# Nanobody substitutions against a pentapeptide repeat protein

The target, a pentapeptide repeat-containing protein from Bradymonadaceae, poses a problem of mixed chemistry. Its site lies mostly on loops, where acidic and polar groups sit among hydrophobic side chains, so a binder must cover greasy patches without burying unpaired charges. All effects on binding, like the structures behind them, are computed estimates rather than measurements.

Target sequence: MDLPVFEGEVYERQDFSNGQSIGGEPYFRGEFYTCTFRDCDFNAADLSGVSFSDCTFEGCNLSVAKLDGTRLQDVYFKNCKLVGVDFSICGDFAFSVKFEQSNLHLASFWSKVMKRTQFIDCELIETNFTESDLSRSTFKDCDLSQAIFASTNLERADFRSARNFAIDPASNRVKKAKFSSTELAGLLYQFDLEIE

Starting nanobody (VHH): EVQLVESGGGLVQAGGSLRLSCAASGSISSFLLMGWYRQAPGKQRVVVASIDRLGRTYYSNSVKGRFTISRDNAKNTVYLQMNSLKPEDTAVYYCWLAGLNGRDYWGQGTQVTVSS

Structure prediction before any mutation:
């Protein structure tokens, strides 16, 4: 399916499927409400200024998509490739996302307000959370290898089933964050300990 | 271990420019994120700018458009070009390199003072 090229158009409750690459052109501009995108190829797509509300991306490749001013309000990404996506430049108004079974390698959430955000069974390898507010967020069954937590608000965040994290408690807000009692080594890497 | 040495701080008049350098004792190509923090008297240390392994740059709103971060992997050096300096930019500036597994490296800090 060919993805439409939009300027100022509004779509509601549409189901889009796309087996073709759209990694350069065409440029999208539009408003999507309660839409589903299945198996769409948005690799390197310019989604600047596009608005998505209550939308689902399933099986999509959005790697390195441009999100300048893009609005993501109640957007669900399931089984998506989001490699190198910069979410930090998304519009701030009502920013709300959920990720499941998705690859966020090298994605950035720099300085993003993301309270109560769910990451479920995601690859968060080298994902940048610097200066973000992830209070009360959940990292269920996530691989956090090399994920960057610097000056990050993690108050009451849930890491109980997260793996491979390295979080310095002195440089992040971790009050009442939840960890498995058997997986505390990720809080101590700054001390270069030998833990057996 | 990797040691970081900042240079380029000093006293400058408002509207002036400074270039901060952070020389690392080892390769910087392996670091996940490189950046600069600053700490004004009596305030928390806050991020100013960073550059990631993809070359993407990030700036706090207070410096966007005035400061430019860059890196030179061959010289193992991270730079912060600071233009159009204001008195509120007065702070100790720290180089910061985020390593693997949460191991971070900090410089000793270099003082920047902007006079009105």
């Amino acid at each position: 399916m060919d993805l439409p090229v939009f300027e100022g158009e509004v779509y509601e409750r549409q189901d889009f499927s796309n087996g073709q690459s759209i990694g350069g052109e065409p440029y999208f501009r539009g408003e999507f409400y309660t839409c589903t995108f299945r198996d769409c190829d948005f690799n390197a797509a310019d989604l600047s200024g596009v608005s998505f509300s209550d939308c689902t991306f399933e099986g999509c490749n959005l790697s390195v998509a441009k999100l300048d001013g893009t609005r993501l309000q109640d957007v669900y990404f399931k089984n998506c490739k989001l490699v190198g996506v910069d979410f930090s430049i998304c519009g701030d108004f009502a920013f709300s996302v959920k990720f499941e079974q998705s690859n966020l390698h090298l994605a950035s959430f720099w300085s993003k307000v993301m309270k109560r955000t769910q990451f479920i069974d995601c690859e968060l390898i080298e994902t940048n959370f610097t200066e973000s507010d992830l209070s009360r967020s959940t990292f269920k069954d996530c691989d956090l290898s090399q994920a960057i937590f610097a000056s990050t608000n993690l108050e009451r965040a849930d890491f109980r089933s997260a793996r491979n994290f390295a979080i310095d408690p002195a440089s992040n807000r971790v009050k009442k964050a939840k960890f498995s009692s058997t997986e505390l080594a990720g809080l101590l890497y700054q001390f270069d300990l030998e833990i057996e | 271990e990797v040691q970081l040495v900042e240079s380029g701080g000093g006293l400058v008049q408002a509207g002036g420019s400074l270039r901060l350098s952070c020389a690392a004792s080892g390769s910087i190509s392996s670091f996940l994120l490189m950046g600069w923090y600053r700490q004004a008297p009596g305030k928390q240390r806050v991020v100013v700018a960073s550059i990631d392994r993809l070359g993407r740059t990030y700036y706090s709103n207070s410096v966007k458009g005035r400061f430019t971060i860059s890196r030179d992997n061959a010289k193992n050096t991270v730079y912060l070009q600071m233009n159009s300096l204001k008195p509120e930019d007065t702070a100790v500036y720290y180089c910061w390199l985020a390593g693997l597994n949460g191991r971070d490296y900090w410089g000793q800090g270099t003082q920047v003072t902007v006079s009105s």

Numbering is sequential along each chain, not an antibody scheme. Each mutant is made from, and compared with, the best design so far.

## G102P

Consider G102P, which is predicted to worsen binding. Gly102 in CDR3 only grazes the target's Ala166, and the mutant cannot be placed reliably. Proline may restrict a backbone that needs glycine's freedom, so the starting design stands.

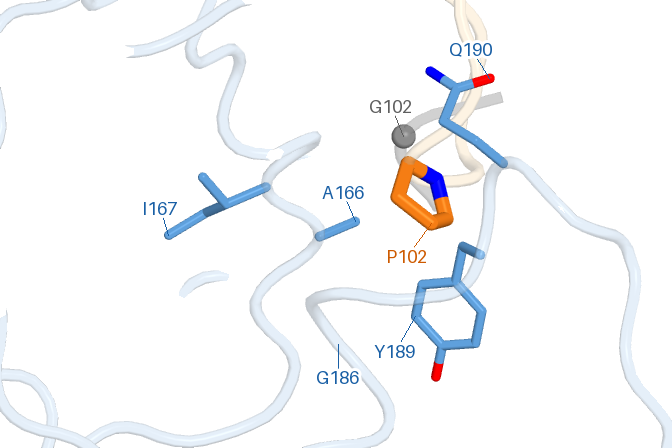
G102P overlaid on the earlier pose near target Ala166 and Tyr189, with the old side chain gray, the new one orange and target residues blue. Dashes in these pictures mark polar contacts in a single prediction; some don't hold up in repeat predictions, and the text doesn't count them.

## L33N

In the model, L33N appears to impair binding and is dropped. Leu33 in CDR1 rests against the target's Ile148. The mutant's pose is uncertain, but a polar amide is probably a poor partner for isoleucine.

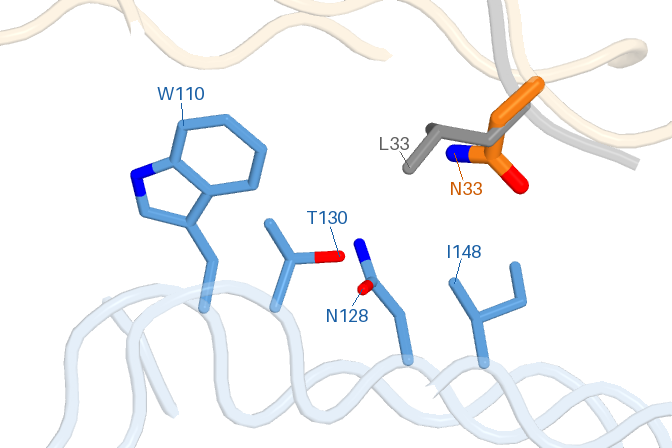
L33N overlaid on the earlier pose, with target Trp110 and Ile148.

## S50F + R53E

For predicted binding, S50F + R53E is detrimental and is not kept. In CDR2, Ser50 lies against the target's Trp110 and Arg53 forms a salt bridge with its Glu126. No dependable pose emerges; crowding by phenylalanine, repulsion between glutamates, or both could be responsible.

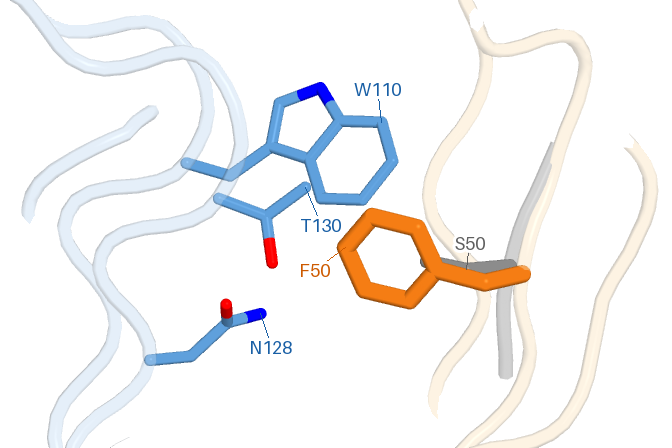
S50F overlaid on the earlier pose, with target Trp110, Asn128 and Thr130.

## R56Y + L100A + R103W

Mutant R56Y + L100A + R103W shows a loss in computed affinity and is discarded. Arg56 in CDR2 hydrogen-bonds to the target backbone at Gly84 and Leu106, while in CDR3 Leu100 contacts target Gln146 and Arg103 pairs with target Asp192. All are replaced together and the pose is unresolved, so no single cause can be assigned.

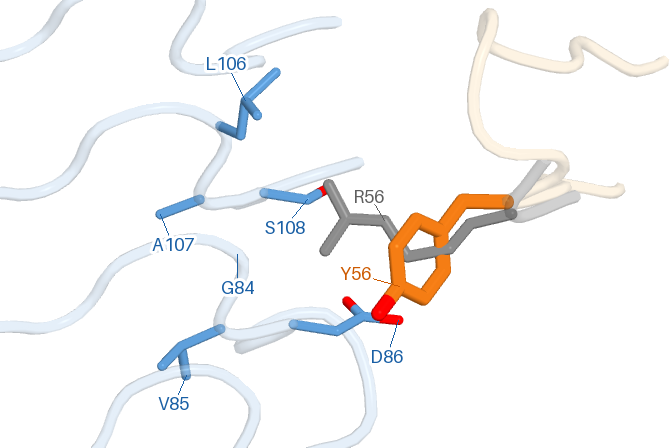
R56Y overlaid on the earlier pose, with target Gly84, Asp86 and Leu106.

## L100R

L100R is predicted to be a stronger binder and becomes the best design so far. Leucine merely leans on the target's Gln146, whereas arginine hydrogen-bonds to it and forms a salt bridge with neighboring Glu126. A long cationic side chain seems better matched to this polar, acidic patch.

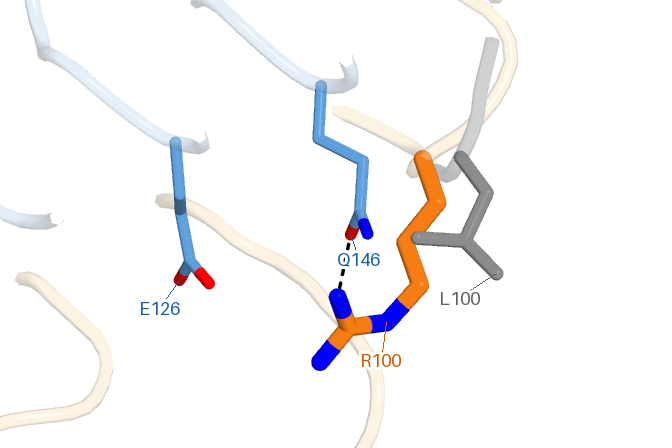
L100R with target Glu126 and Gln146.

## L32V

L32V appears to impair modeled binding severely and is rejected. Leu32 in CDR1 nestles against the target's Glu126, Gln146 and Ile148. The mutant has no trustworthy pose, perhaps because the shorter valine cannot span that surface.

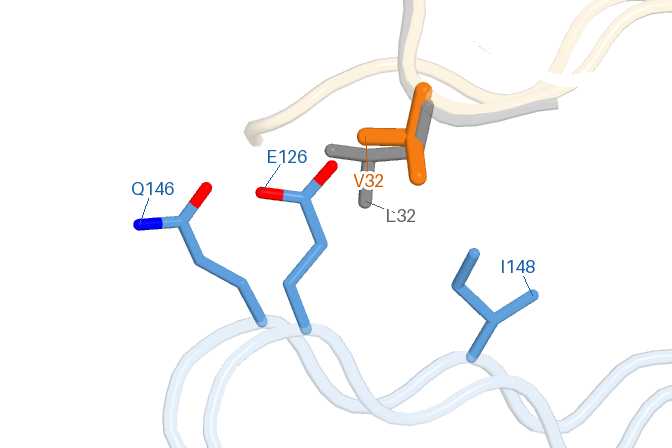
L32V overlaid on the earlier pose, with target Glu126, Gln146 and Ile148.

## R56K + Y59P

Consider R56K + Y59P, which greatly worsens predicted binding and is set aside. In CDR2, Arg56 bonds to the target backbone and Tyr59 just brushes target Trp110. With the new pose uncertain, either lysine's more limited hydrogen bonding or backbone distortion by proline is a plausible cause.

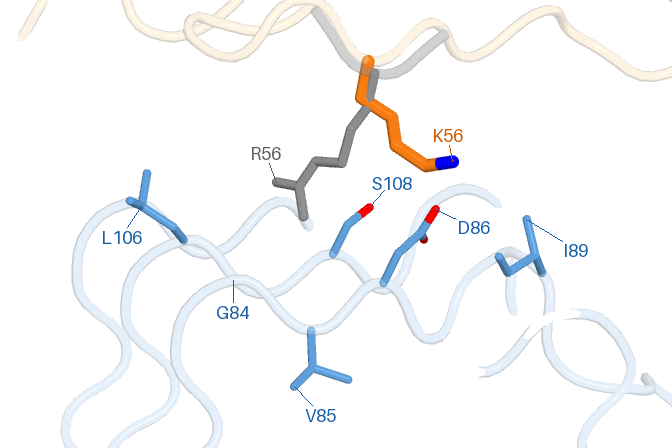
R56K with target Gly84, Asp86 and Leu106.

## M34V

M34V appears to enhance binding in the model and is carried forward. Neither methionine nor valine at this CDR1 position touches the target consistently, so contacts do not explain the gain. An indirect effect on loop support is possible.

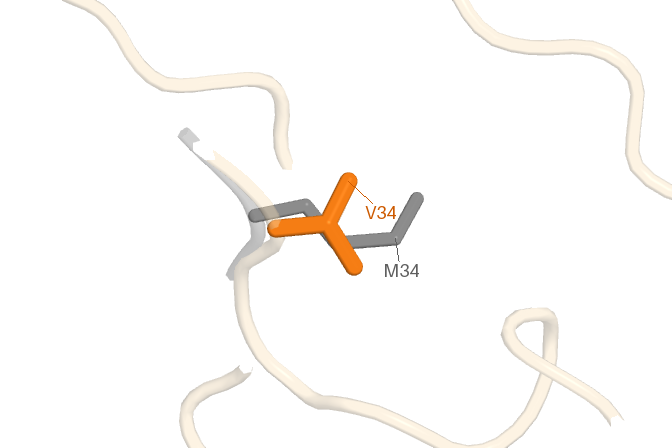
M34V, with no target residue close enough to be drawn.

## Y59V + A98K

For predicted binding, Y59V + A98K is beneficial, and both substitutions are retained. Ala98 in CDR3 has no lasting target contact, but lysine lies along target Ile148 and hydrogen-bonds to the Phe149 backbone. Position 59 still only skims Trp110.

Elsewhere, binder Arg53 settles against Glu126, and binder Asp104 comes near the like-charged target Asp168. Lysine's hydrocarbon stem and polar tip offer a plausible explanation for the gain, although its effect is not isolated.

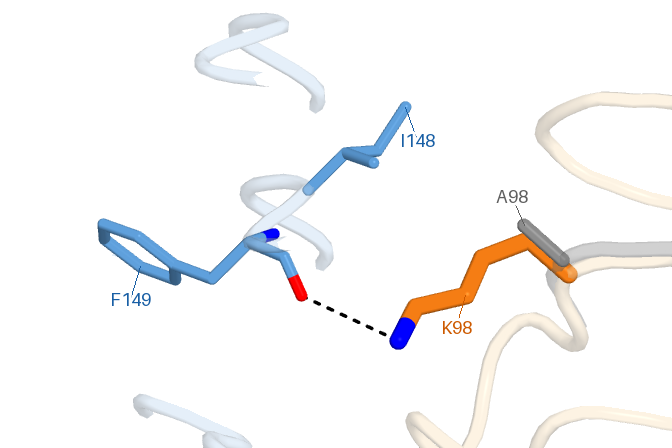
A98K with target Ile148 and Phe149.

## L54F + R56L + R103L

Mutant L54F + R56L + R103L shows a large loss in computed affinity and is not adopted. Beforehand, Leu54 in CDR2 meets target Leu106, Arg56 bonds to the target backbone, and Arg103 now rests on target Gln190. The mutant cannot be positioned with confidence; removing positive charges near an acidic surface may contribute.

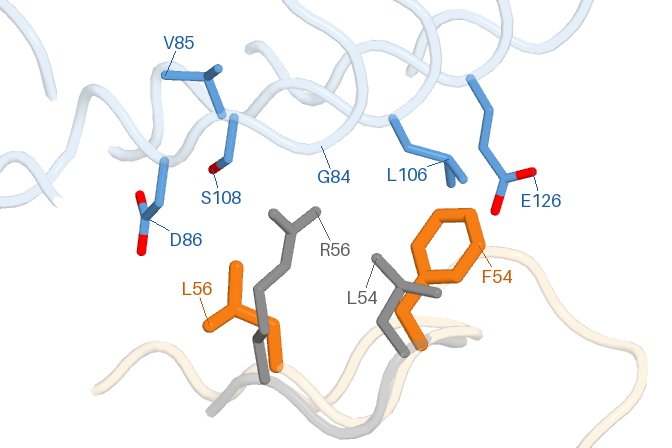
R56L and L54F overlaid on the earlier pose, with target Gly84, Leu106 and Glu126.

## R53F + N101D

R53F + N101D is predicted to be a much weaker binder and is dropped. Phe53 loses arginine's salt bridge to target Glu126 and finds no steady replacement. In CDR3, Asn101 lightly touches target Ala166 and Tyr189, whereas aspartate grazes Gln146.

The interface also shifts. Binder Leu32, Tyr37 and Trp96 lose contact with Gln146, Ser151 and Ala150, respectively, while new contacts form at binder Gln44, Val47 and Arg56. Both substitutions make the nanobody more negative, which probably suits this site poorly.

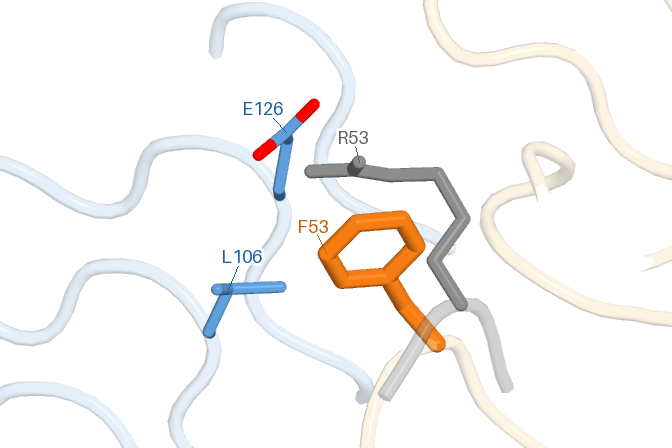
R53F with target Leu106 and Glu126.

## L33G

L33G appears to impair modeled binding, so leucine stays. Glycine gives up the contact with target Ile148, and the hydrogen bond from framework Tyr37 to target Ser151 also disappears. Together with L33N, this suggests a need for hydrophobic bulk here.

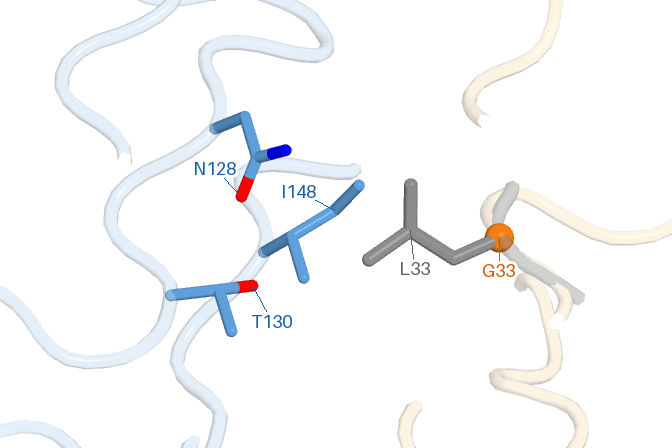
L33G with target Asn128, Thr130 and Ile148.

## Y58R + G102A + R103N

Consider Y58R + G102A + R103N, which sharply worsens predicted binding and is discarded. Tyr58 in CDR2 covers target Ser108 and Trp110 and hydrogen-bonds to the serine. Arginine keeps the Trp110 contact but trades Ser108 for a salt bridge with Asp86 and a hydrogen bond to Ser88.

Ala102 remains marginal, Asn103 loses the packing against target Gln190, and binder Arg100 loses its hydrogen bond to Gln146. The new polar contacts apparently do not offset the combined losses.

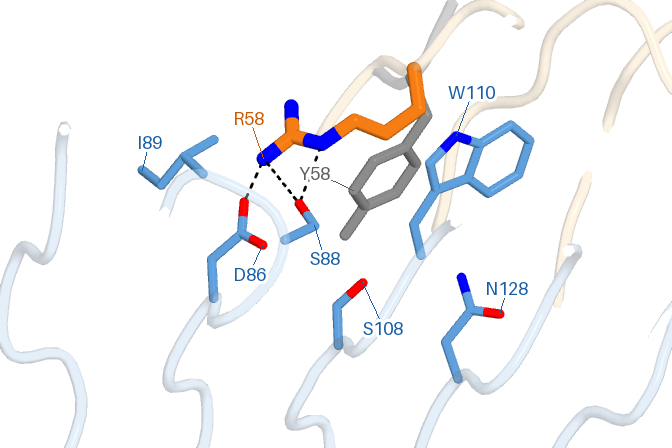
Y58R with target Asp86, Ser88, Ser108 and Trp110.

## Y58F + V59L + R100K

Y58F + V59L + R100K appears to enhance binding in the model and becomes the best design so far. Phe58 covers target Ser108 and Trp110 without tyrosine's hydrogen bond, and Leu59 stays at the fringe of Trp110. Lys100 keeps arginine's packing against Gln146 but not its hydrogen bond. These contacts do not account for the gain.

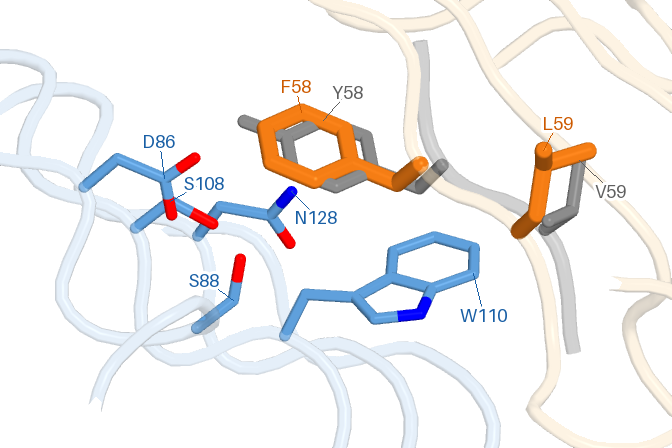
Y58F and V59L with target Ser108 and Trp110.

## F58Y

For predicted binding, F58Y is essentially neutral, and phenylalanine is kept. Tyrosine restores the hydrogen bond to target Ser108 with the same ring contacts, so the hydroxyl seems dispensable. The preceding gain therefore probably stems from V59L, R100K or both.

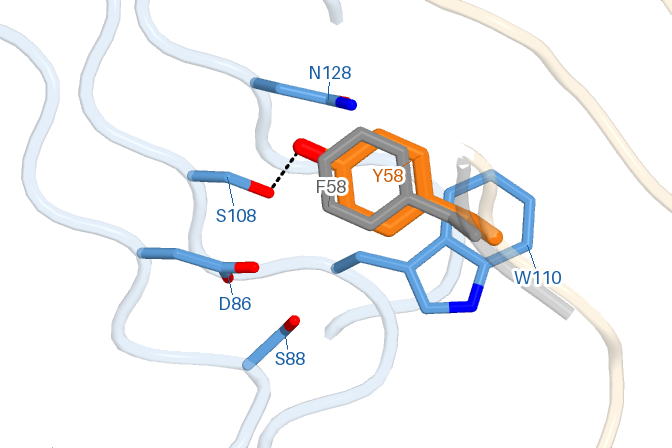
F58Y with target Ser108 and Trp110.

## L32F + N101R

Mutant L32F + N101R shows a steep loss in computed affinity and is rejected. Phe32 touches target Glu126, Gln146 and Ile148 as leucine does, and Arg101 is as peripheral as asparagine. However, binder Tyr37 loses its bond to Ser151, while Arg53 and Trp96 lose their packing against Glu126 and Ala150. The larger ring may wedge the surfaces apart, though N101R could contribute.

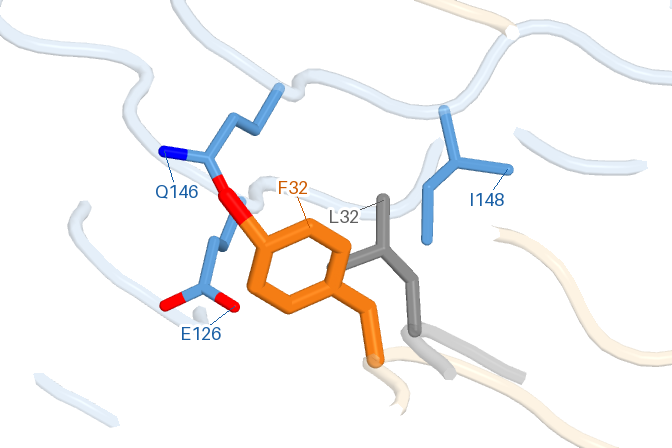
L32F with target Glu126, Gln146 and Ile148.

## L32Y

L32Y is predicted to be a far weaker binder and is not kept. Tyrosine gains a hydrogen bond to target Gln146 but loses Ile148, while binder Arg53 and Lys100 no longer lie against Glu126 and Gln146. With valine also unfavorable, the position seems to require leucine's size and shape.

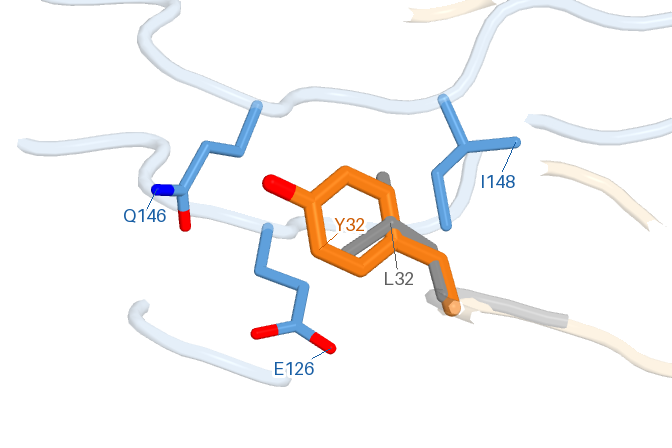
L32Y with target Glu126, Gln146 and Ile148.

## Final design

The best design overall differs from the start by M34V + Y58F + Y59L + A98K + L100K. Its predicted binding is far better, and its interface is modeled with confidence.

Final sequence: EVQLVESGGGLVQAGGSLRLSCAASGSISSFLLVGWYRQAPGKQRVVVASIDRLGRTFLSNSVKGRFTISRDNAKNTVYLQMNSLKPEDTAVYYCWLKGKNGRDYWGQGTQVTVSS

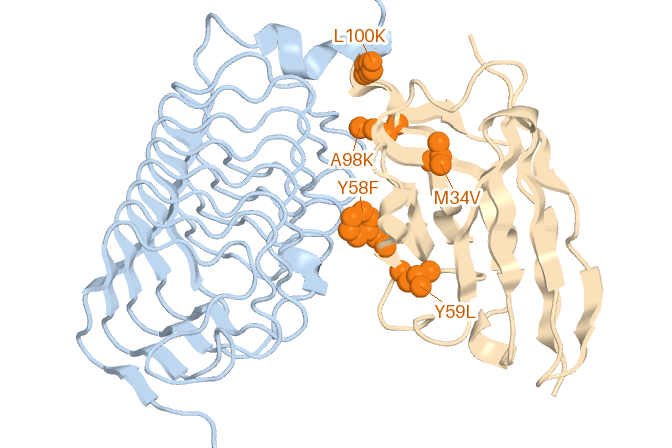
The final complex, with the target pale blue, the binder pale orange and side chains that differ from the start as orange spheres.

## What the target wants from a binder

The predictions favor aliphatic cover for target Ile148, with leucines at binder positions 32 and 33. Position 58 takes an aromatic ring against Trp110, with or without a hydroxyl. Val47 and Ser50 also meet Trp110, while Leu54, Trp96 and Tyr37 contact Leu106, Ala150 and Ser151, respectively, though none of these is tested alone.

Long cationic side chains are favored around these contacts: Arg53 at Glu126, Arg56 at the Gly84 and Leu106 backbone, Lys98 at Ile148 and Phe149, lysine or arginine at 100 beside Gln146, and Arg103, which pairs with Asp192 in the final model. Only position 100 is tested singly. Val34 helps without touching the target.

The predictions argue against shrinking or enlarging Leu32, making position 33 tiny or polar, and placing proline at 102. Every combination that replaces Arg53, Arg56 or Arg103 also fares worse. An added hydrogen bond or salt bridge is not expected to help if it disturbs the surrounding fit.